The surface this nanobody covers on a bacterial transposon-transfer assisting protein combines a largely hydrophobic helical patch, polar and acidic side chains, and an exposed loop near the end of the chain.

The target sequence is: MTKFTNDEMNLMCIYSAGSSRAGLMQKLTEMKKYLERDEVQLLELTEGALAKLGTMTDEEFGQLELYPDFDI

The starting nanobody is: EVQLVESGGGLVQPGGSLTLSCAASGFIFGDPPMAWYRQAPGKKRELVAGITGSGNTKYMDSVKGRFTISRDNAKNSVYLQMNSLRAEDTAVYYCATGFLHRTPSGEPTFLAVLWGQGTLVTVSS

Here is the predicted structure of the unmutated complex.
Amino acid sequence: MTKFTNDEMNLMCIYSAGSSRAGLMQKLTEMKKYLERDEVQLLELTEGALAKLGTMTDEEFGQLELYPDFDI
Amino acid sequence: EVQLVESGGGLVQPGGSLTLSCAASGFIFGDPPMAWYRQAPGKKRELVAGITGSGNTKYMDSVKGRFTISRDNAKNSVYLQMNSLRAEDTAVYYCATGFLHRTPSGEPTFLAVLWGQGTLVTVSS
């Protein structure tokens, strides 16, 4: 079972808006294009989420419960 | 598709006031934290003010007492009331959303993950 960190879940919740796995991956990939070079933390987080999404099947993604925890 | 749209920028004299507005269009889960950033020409984007979903606020030192961030969760909107404006406040102001994450030091830090296009504020005589 693919485990996402809390930060990865929050990132996906902000970008998902009912997207498929491929749609979410596309949105995250497009966001990466606009990151400034000193935004290393967000870049690493996004690449981590993309890598995990890429190892999933669409069925596994459909079973994933997106659940935000924006406040710690 | 989530989009943040800023408005309210313009030209104002030193000592003047402006209110910036930011509206989110599209679907966003819950009430994520929101923030205002600014970027002056040739400088890095800097956090100006932030507000959590529950209404807790944070300000950079140079704007404390002059700027007020607020939000209307029913409208998915955030506002920045800017008073006693100075030439150094001249910048493009960006609305942002994201979430709080805990650093190794244990203090929560806002990570902005989505920004608007910006609205220009010019403070000049």
């Amino acid at each position: 079972m693919t485990k996402f960190t809390n930060d990865e879940m929050n990132l996906m919740c902000i970008y998902s808006a009912g997207s498929s796995r491929a749609g979410l991956m596309q949105k995250l990939t497009e966001m990466k294009k606009y990151l400034e070079r000193d935004e290393v933390q967000l870049l690493e987080l996004t690449e981590g989420a993309l890598a995990k999404l890429g190892t999933m099947t669409d069925e596994e993604f459909g079973q994933l419960e997106l659940y935000p925890d924006f406040d710690i | 598709e989530v989009q943040l749209v800023e408005s309210g920028g313009g030209l104002v004299q030193p000592g003047g006031s402006l209110t910036l507005s930011c509206a989110a269009s599209g679907f966003i889960f819950g009430d994520p934290p929101m923030a205002w950033y600014r970027q002056a020409p040739g400088k890095k984007r800097e956090l100006v003010a932030g507000i959590t979903g529950s209404g807790n606020t944070k300000y950079m030192d140079s704007v404390k007492g002059r700027f007020t961030i607020s939000r209307d969760n029913a409208k998915n909107s955030v506002y920045l009331q800017m008073n006693s404006l100075r030439a150094e406040d001249t910048a493009v102001y960006y609305c942002a959303t994201g979430f709080l994450h805990r650093t190794p030091s244990g203090e929560p830090t806002f990570l902005a993950v989505l920004w608007g296009q910006g609205t220009l504020v010019t403070v000049s005589s």

Every binding outcome here comes from assessing the interface of a predicted structure, so structures and outcomes alike are computed, not measured. Numbering is sequential along each chain and follows no antibody scheme.

At the start, the binder's CDR3 lies across the target's helical residues D7, N10, L11, I14, Y15, Q41 and L42, and reaches loop residues F70 and I72. CDR1 also meets that loop, while framework residues K44 and R45 form salt bridges with the target's D38 and E39. Each mutant is made from, and compared with, the best design so far, called the working design.

The first mutant, H101R, replaces a CDR3 histidine that rests against target D7 and hydrogen-bonds to Q41. It is predicted to be beneficial and becomes the working design. Arginine keeps both contacts and adds a salt bridge to D7, which probably outweighs the lost packing of binder F29 on target F70 and binder W115 on target L35.

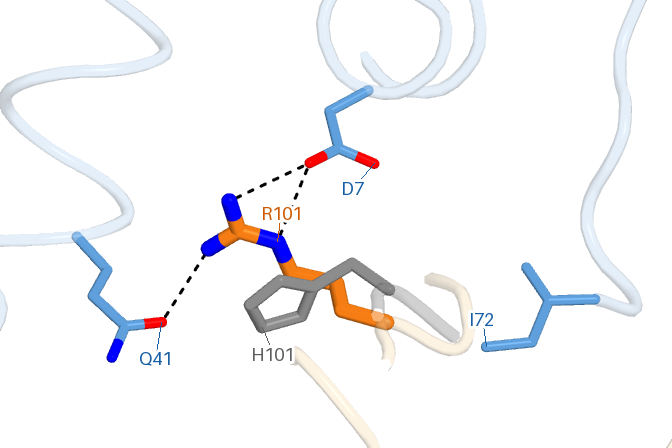
H101R is shown with target D7, Q41 and I72, with the old side chain gray, the new one orange and target residues blue. Throughout, dashed lines are the polar contacts of just the one model drawn; a bond that most other predictions lack is treated as absent in the text.

F29S+V113L changes a CDR1 phenylalanine lying against target C13, L66 and P68, and a CDR3 valine touching target L11, I14, Y15 and L42. The result is a predicted loss, and the pair is dropped. Leucine keeps valine's contacts and binder F99 reaches target L45, but serine only grazes target P68 and F70. Hydrogen bonds from binder L100 to target F70 and binder R101 to target Q41 disappear, which may explain the loss, though neither replacement can be singled out.

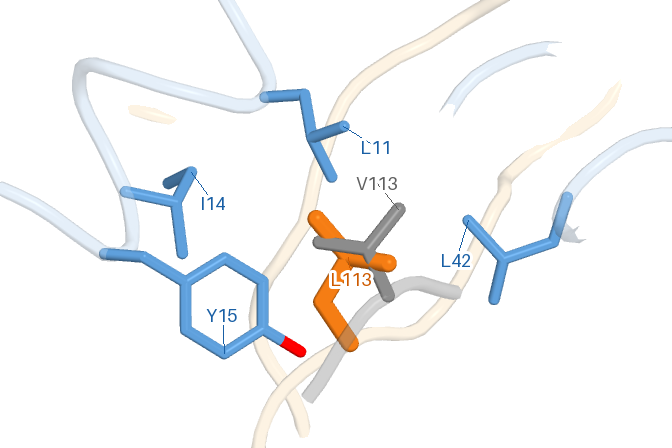
V113L is shown among target L11, I14, Y15 and L42.

F99T+V113L pairs the same leucine with replacement of a CDR3 phenylalanine that covers target D7, N10, L11 and F70. This mutant is a better predicted binder, and both replacements are kept. T99 hydrogen-bonds to target N10, and L113 sits on target L11 and I14 while retaining the backbone hydrogen bond to Y15. Binder L111 gains target Q41, although F29 leaves target L66 and L100 loses its backbone bond to target F70. A small polar side chain plausibly suits the asparagine, but the gain belongs to the pair.

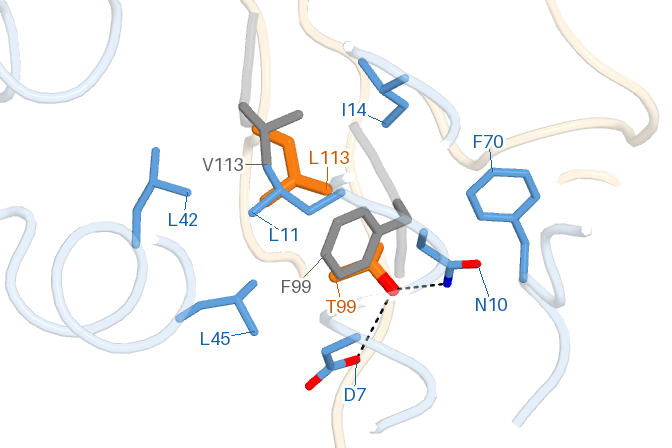
F99T+V113L is shown with target D7, N10, L11, I14, L42, L45 and F70.

L113A shortens the leucine on target L11 and I14 to a methyl group. The predicted loss is large, and leucine stays. The mutant cannot be placed reliably on the target, presumably because alanine covers too little of the hydrophobic patch.

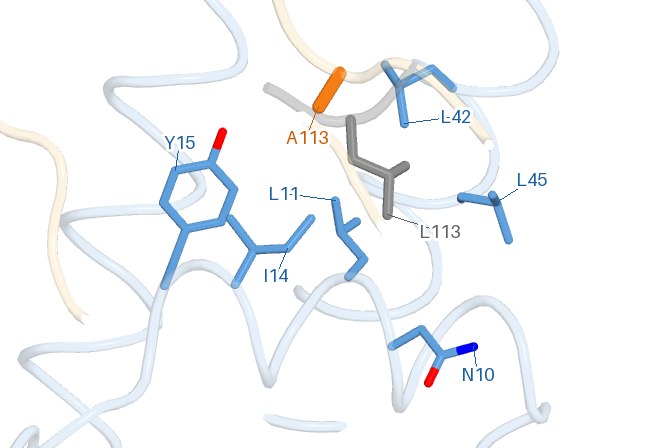
L113A is shown with target N10, L11, I14, Y15, L42 and L45.

F29S+G53S alters F29, which now only brushes target P68 and F70, and a CDR2 glycine with no consistent target contact. It is predicted to be deleterious and is set aside. S29 settles against target P68 and S53 skims target F70 and D71, while binder L111 loses target Q41. That loss may matter, but the contacts do not show which serine is responsible.

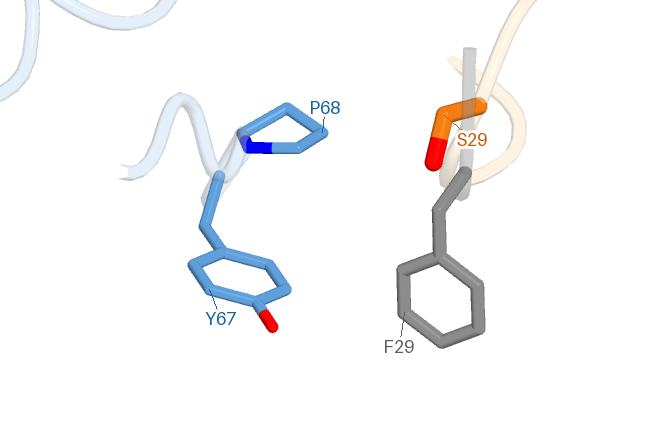
F29S is shown beside target Y67 and P68.

L114F puts an aromatic ring in place of the CDR3 leucine resting on target I14 and Y15. It is a much poorer predicted binder, so the working design stands. No dependable binding arrangement emerges, and the rigid ring may not fit where leucine does.

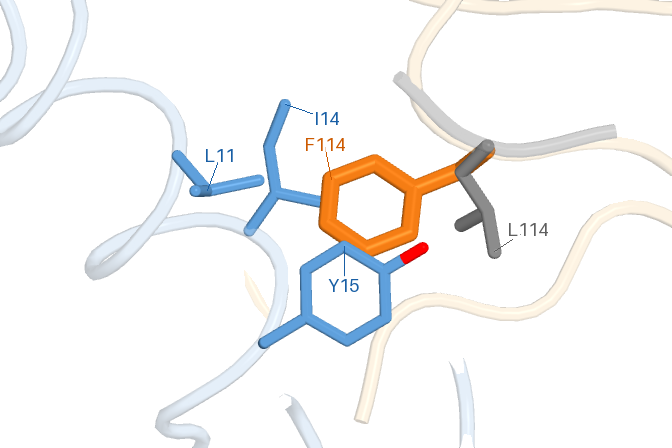
L114F is laid onto the earlier design's pose, with target L11, I14 and Y15.

I28Q+F29S changes neighbors in CDR1: I28 has no stable target contact, and F29 lightly touches target P68 and F70. The outcome is a predicted gain, and both join the working design. Q28 and S29 engage the target no more than their predecessors, but binder V2 gains a backbone hydrogen bond with target I14, and T99 now leans on target D7. The benefit therefore seems indirect, perhaps a shift in how the loop sits. Since F29S also appears in two losing pairs, serine cannot be called favorable by itself.

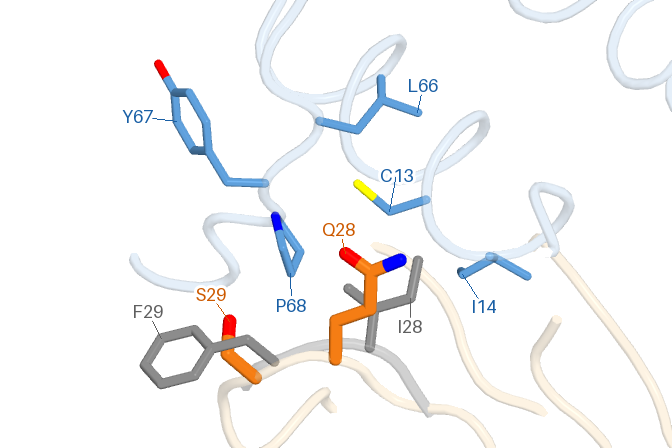
I28Q+F29S is shown with target C13, I14, L66, Y67 and P68.

L114K gives a positive charge to the position that contacts target I14 and Y15. It is predicted to be strongly deleterious and is discarded. The model finds no convincing complex, likely because lysine's charged tip is costly to bury against these side chains.

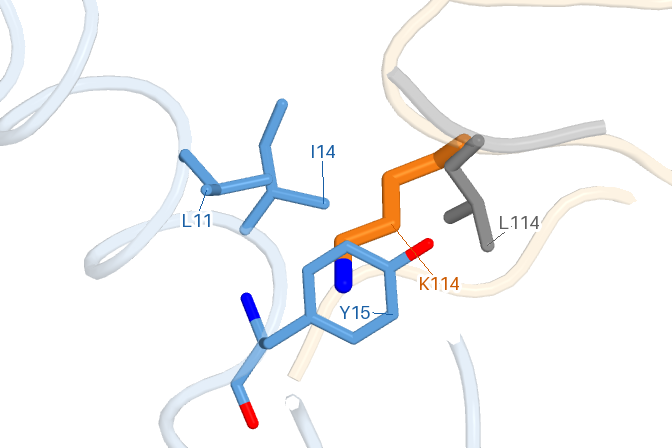
L114K is overlaid on the earlier design's pose, beside target L11, I14 and Y15.

L113V restores the original valine where leucine now touches target N10, L11 and I14. A large predicted loss follows, and leucine is retained. The binder's placement becomes uncertain, so leucine matters in this background. Valine is accommodated in the starting design, which suggests that leucine's extra reach becomes important after other changes, possibly the removal of the bulky F99.

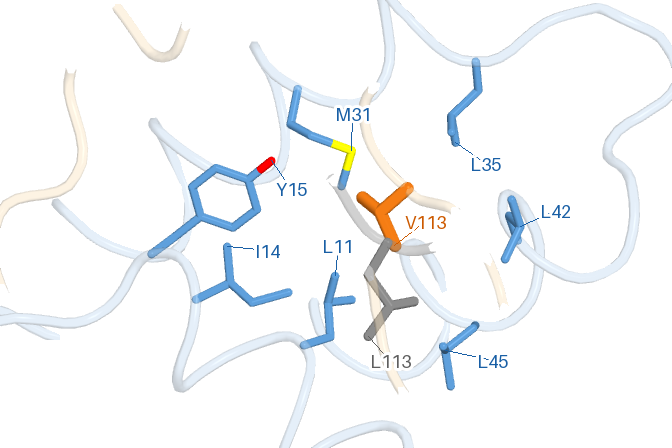
L113V is shown with target L11, I14, Y15, M31, L35, L42 and L45.

L113A, now in the design carrying Q28 and S29, again trims the side chain lying on target N10, L11 and I14. This is a far poorer predicted binder and is not kept. It has no well-defined position on the target, so the CDR1 changes apparently cannot make up for the missing hydrophobic bulk.

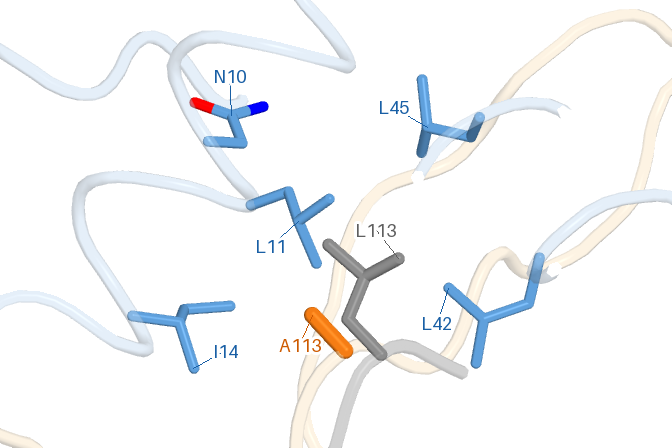
L113A is placed on the earlier design's pose, with target N10, L11, I14, L42 and L45.

L111I exchanges the CDR3 leucine against target Q41 for its isomer. The replacement is predicted to be highly deleterious, and L111 remains. There is no trustworthy structure to inspect, but isoleucine branches closer to the backbone and may disturb the loop despite its equal size.

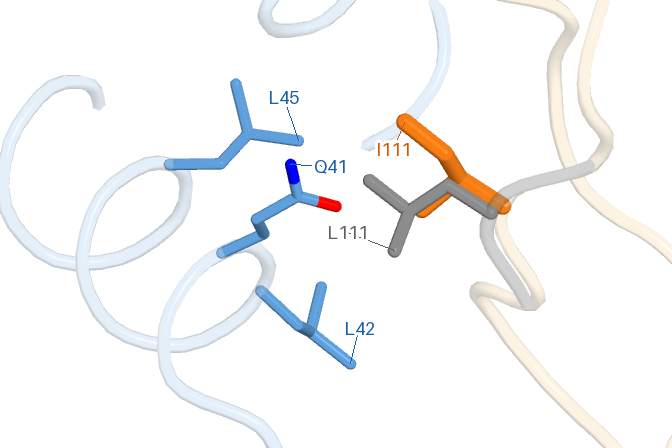
L111I is shown next to target Q41, L42 and L45.

L114V places a shorter hydrophobic residue at the contact with target I14 and Y15. It brings a large predicted loss and is rejected, with the binding mode left unresolved. Taken with phenylalanine and lysine, valine suggests that this position depends on leucine's shape as well as its hydrophobicity.

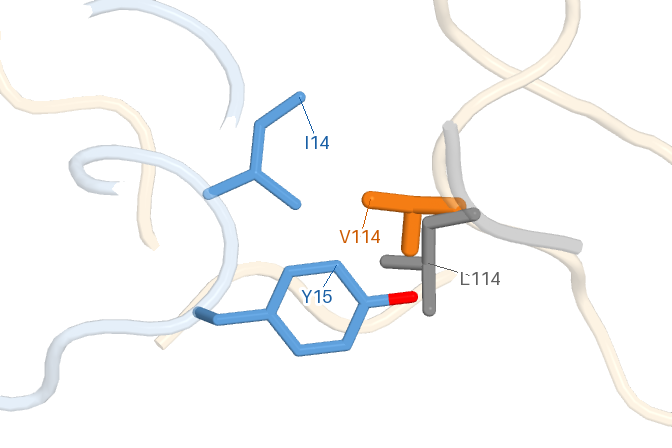
L114V is laid onto the earlier design's pose, against target I14 and Y15.

S29D+R101Y makes acidic a serine that skims target P68 and F70, and replaces the arginine bonded to target D7 and Q41. The pair is predicted to be strongly deleterious, leaving the working design unchanged. No reliable complex is modelled. Tyrosine cannot form the salt bridge to D7, a likely cost, though the aspartate may contribute too.

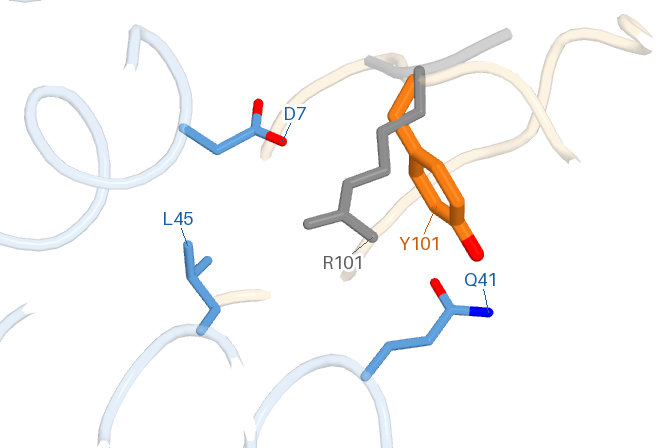
R101Y is overlaid on the earlier design's pose, with target D7, Q41 and L45.

P33F+R101V replaces a CDR1 proline resting on target F70, along with the arginine that holds target D7 and Q41. The mutant is a much poorer predicted binder and is dropped. Its placement is uncertain, and either the loss of arginine's polar bonds or the exchange of a compact, rigid proline for a large aromatic group could be the cause.

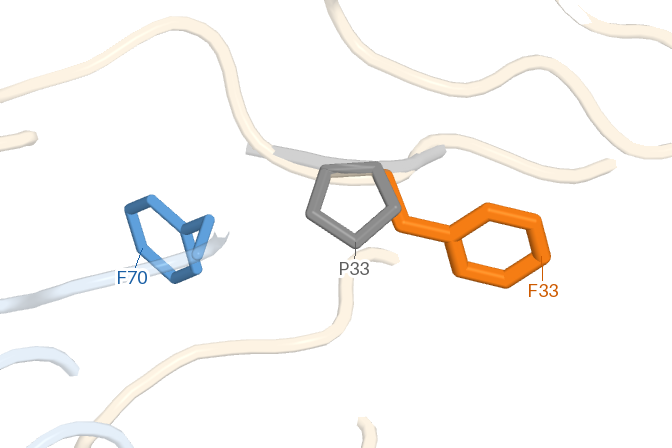
P33F is placed on the earlier design's pose, beside target F70.

D31I swaps a CDR1 aspartate that only grazes target F70 for a hydrophobic residue. It is predicted to be beneficial and is carried forward. Isoleucine touches F70 just as lightly, so the contacts do not explain the gain. Removing a negative charge near an acidic target is one possibility.

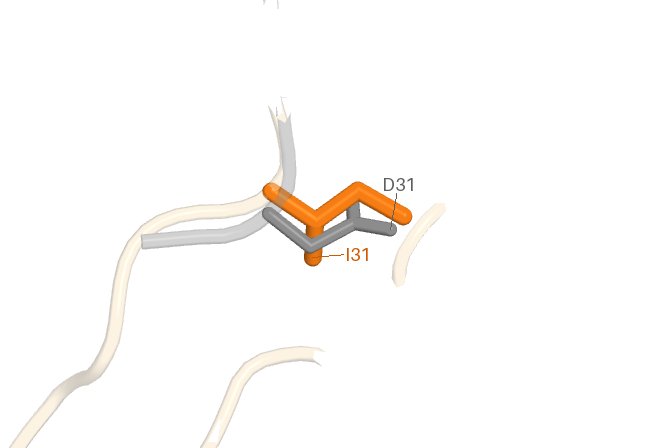
D31I is shown with no target residue close enough to be drawn.

P33A+L113V changes the proline on target F70 and the leucine on target N10, L11 and I14. The predicted loss is large, and neither replacement is adopted. The model settles on no clear arrangement. Because L113V alone has a similar effect, this mutant says little about alanine at position 33.

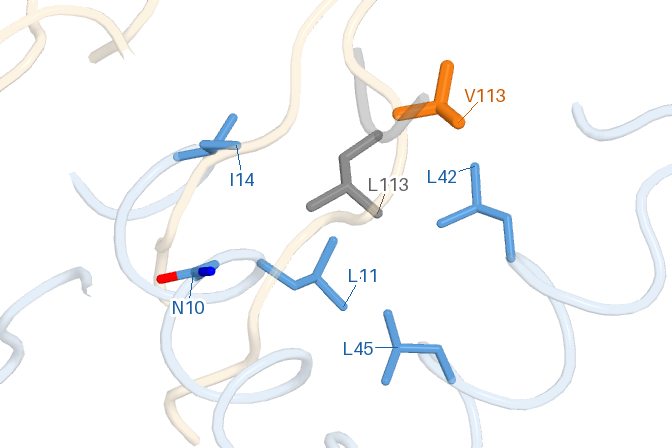
L113V is laid onto the earlier design's pose, among target N10, L11, I14, L42 and L45.

A112W enlarges a CDR3 alanine that makes only glancing contact with target L42. It is predicted to be severely deleterious, so alanine stays. No credible bound structure results, probably because tryptophan crowds the interface. A light contact need not mean there is room to fill.

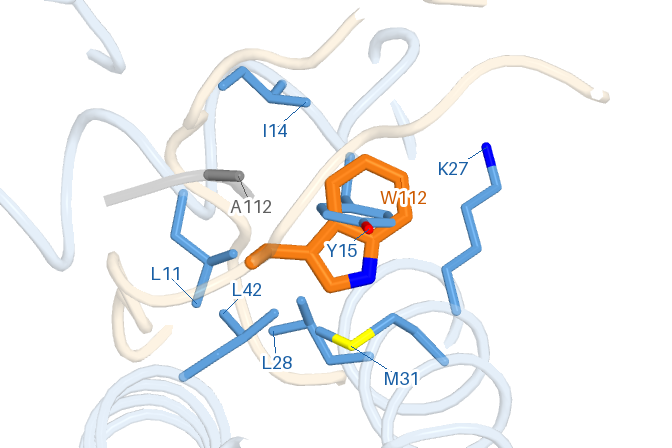
A112W is overlaid on the earlier design's pose, with target L11, I14, Y15, K27, L28, M31 and L42.

G98V+L113W adds bulk at a CDR3 glycine that brushes target I14 and F70, and at the leucine on target N10, L11 and I14. This is a far poorer predicted binder, and the working design is retained. The complex cannot be modelled with confidence. Tryptophan may overfill the patch, or valine may restrict a backbone that needs glycine, and the pair does not separate these explanations.

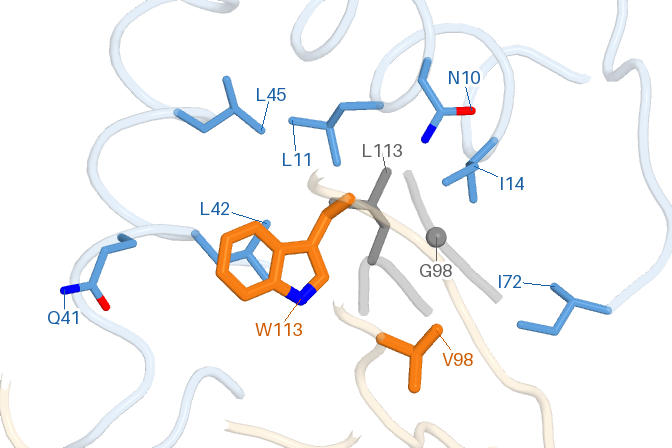
G98V+L113W is shown with target N10, L11, I14, Q41, L42, L45 and I72.

The best design overall carries I28Q+F29S+D31I+F99T+H101R+V113L. It is a far better predicted binder than the starting nanobody, and its interface is modelled with confidence.

Its sequence is: EVQLVESGGGLVQPGGSLTLSCAASGFQSGIPPMAWYRQAPGKKRELVAGITGSGNTKYMDSVKGRFTISRDNAKNSVYLQMNSLRAEDTAVYYCATGTLRRTPSGEPTFLALLWGQGTLVTVSS

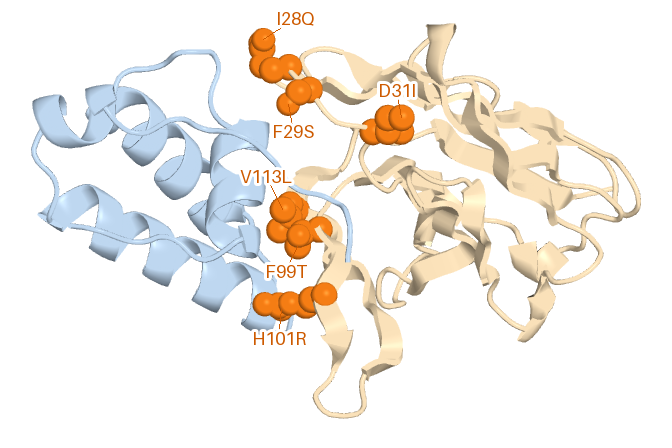
The whole final complex is shown with the target pale blue, the binder pale orange and the side chains that differ from the start as orange spheres.

Against this target, the predictions favor a CDR3 that matches the helical surface closely in shape. Leucine is preferred at binder position 113 against target N10, L11 and I14, at 114 against target I14 and Y15, and at 111 against target Q41. The polar part of the surface favors arginine at binder position 101, which reaches target D7 and Q41. It also accommodates threonine at 99, introduced together with L113, which hydrogen-bonds to target D7 and N10 in the final model.

Around this core, binder F27, P32 and P33 lie against target F70, and binder L100 and R102 against target I72. The framework supplies salt bridges from E1, K44 and R45 to target K27, D38 and E39, respectively, while V2 meets target I14 and W115 meets target L42. In CDR1, the predictions favor Q28 with S29, and isoleucine over aspartate at 31, although these residues make little direct contact.

The changes to avoid are shortening L113, altering the shape or charge of L114, moving the branch point of L111, and putting a bulky residue at 112. Replacements of P33, G98 and R101 lose only in pairs, so keeping them is the cautious reading of the predictions, with the arginine also supported by its own predicted gain.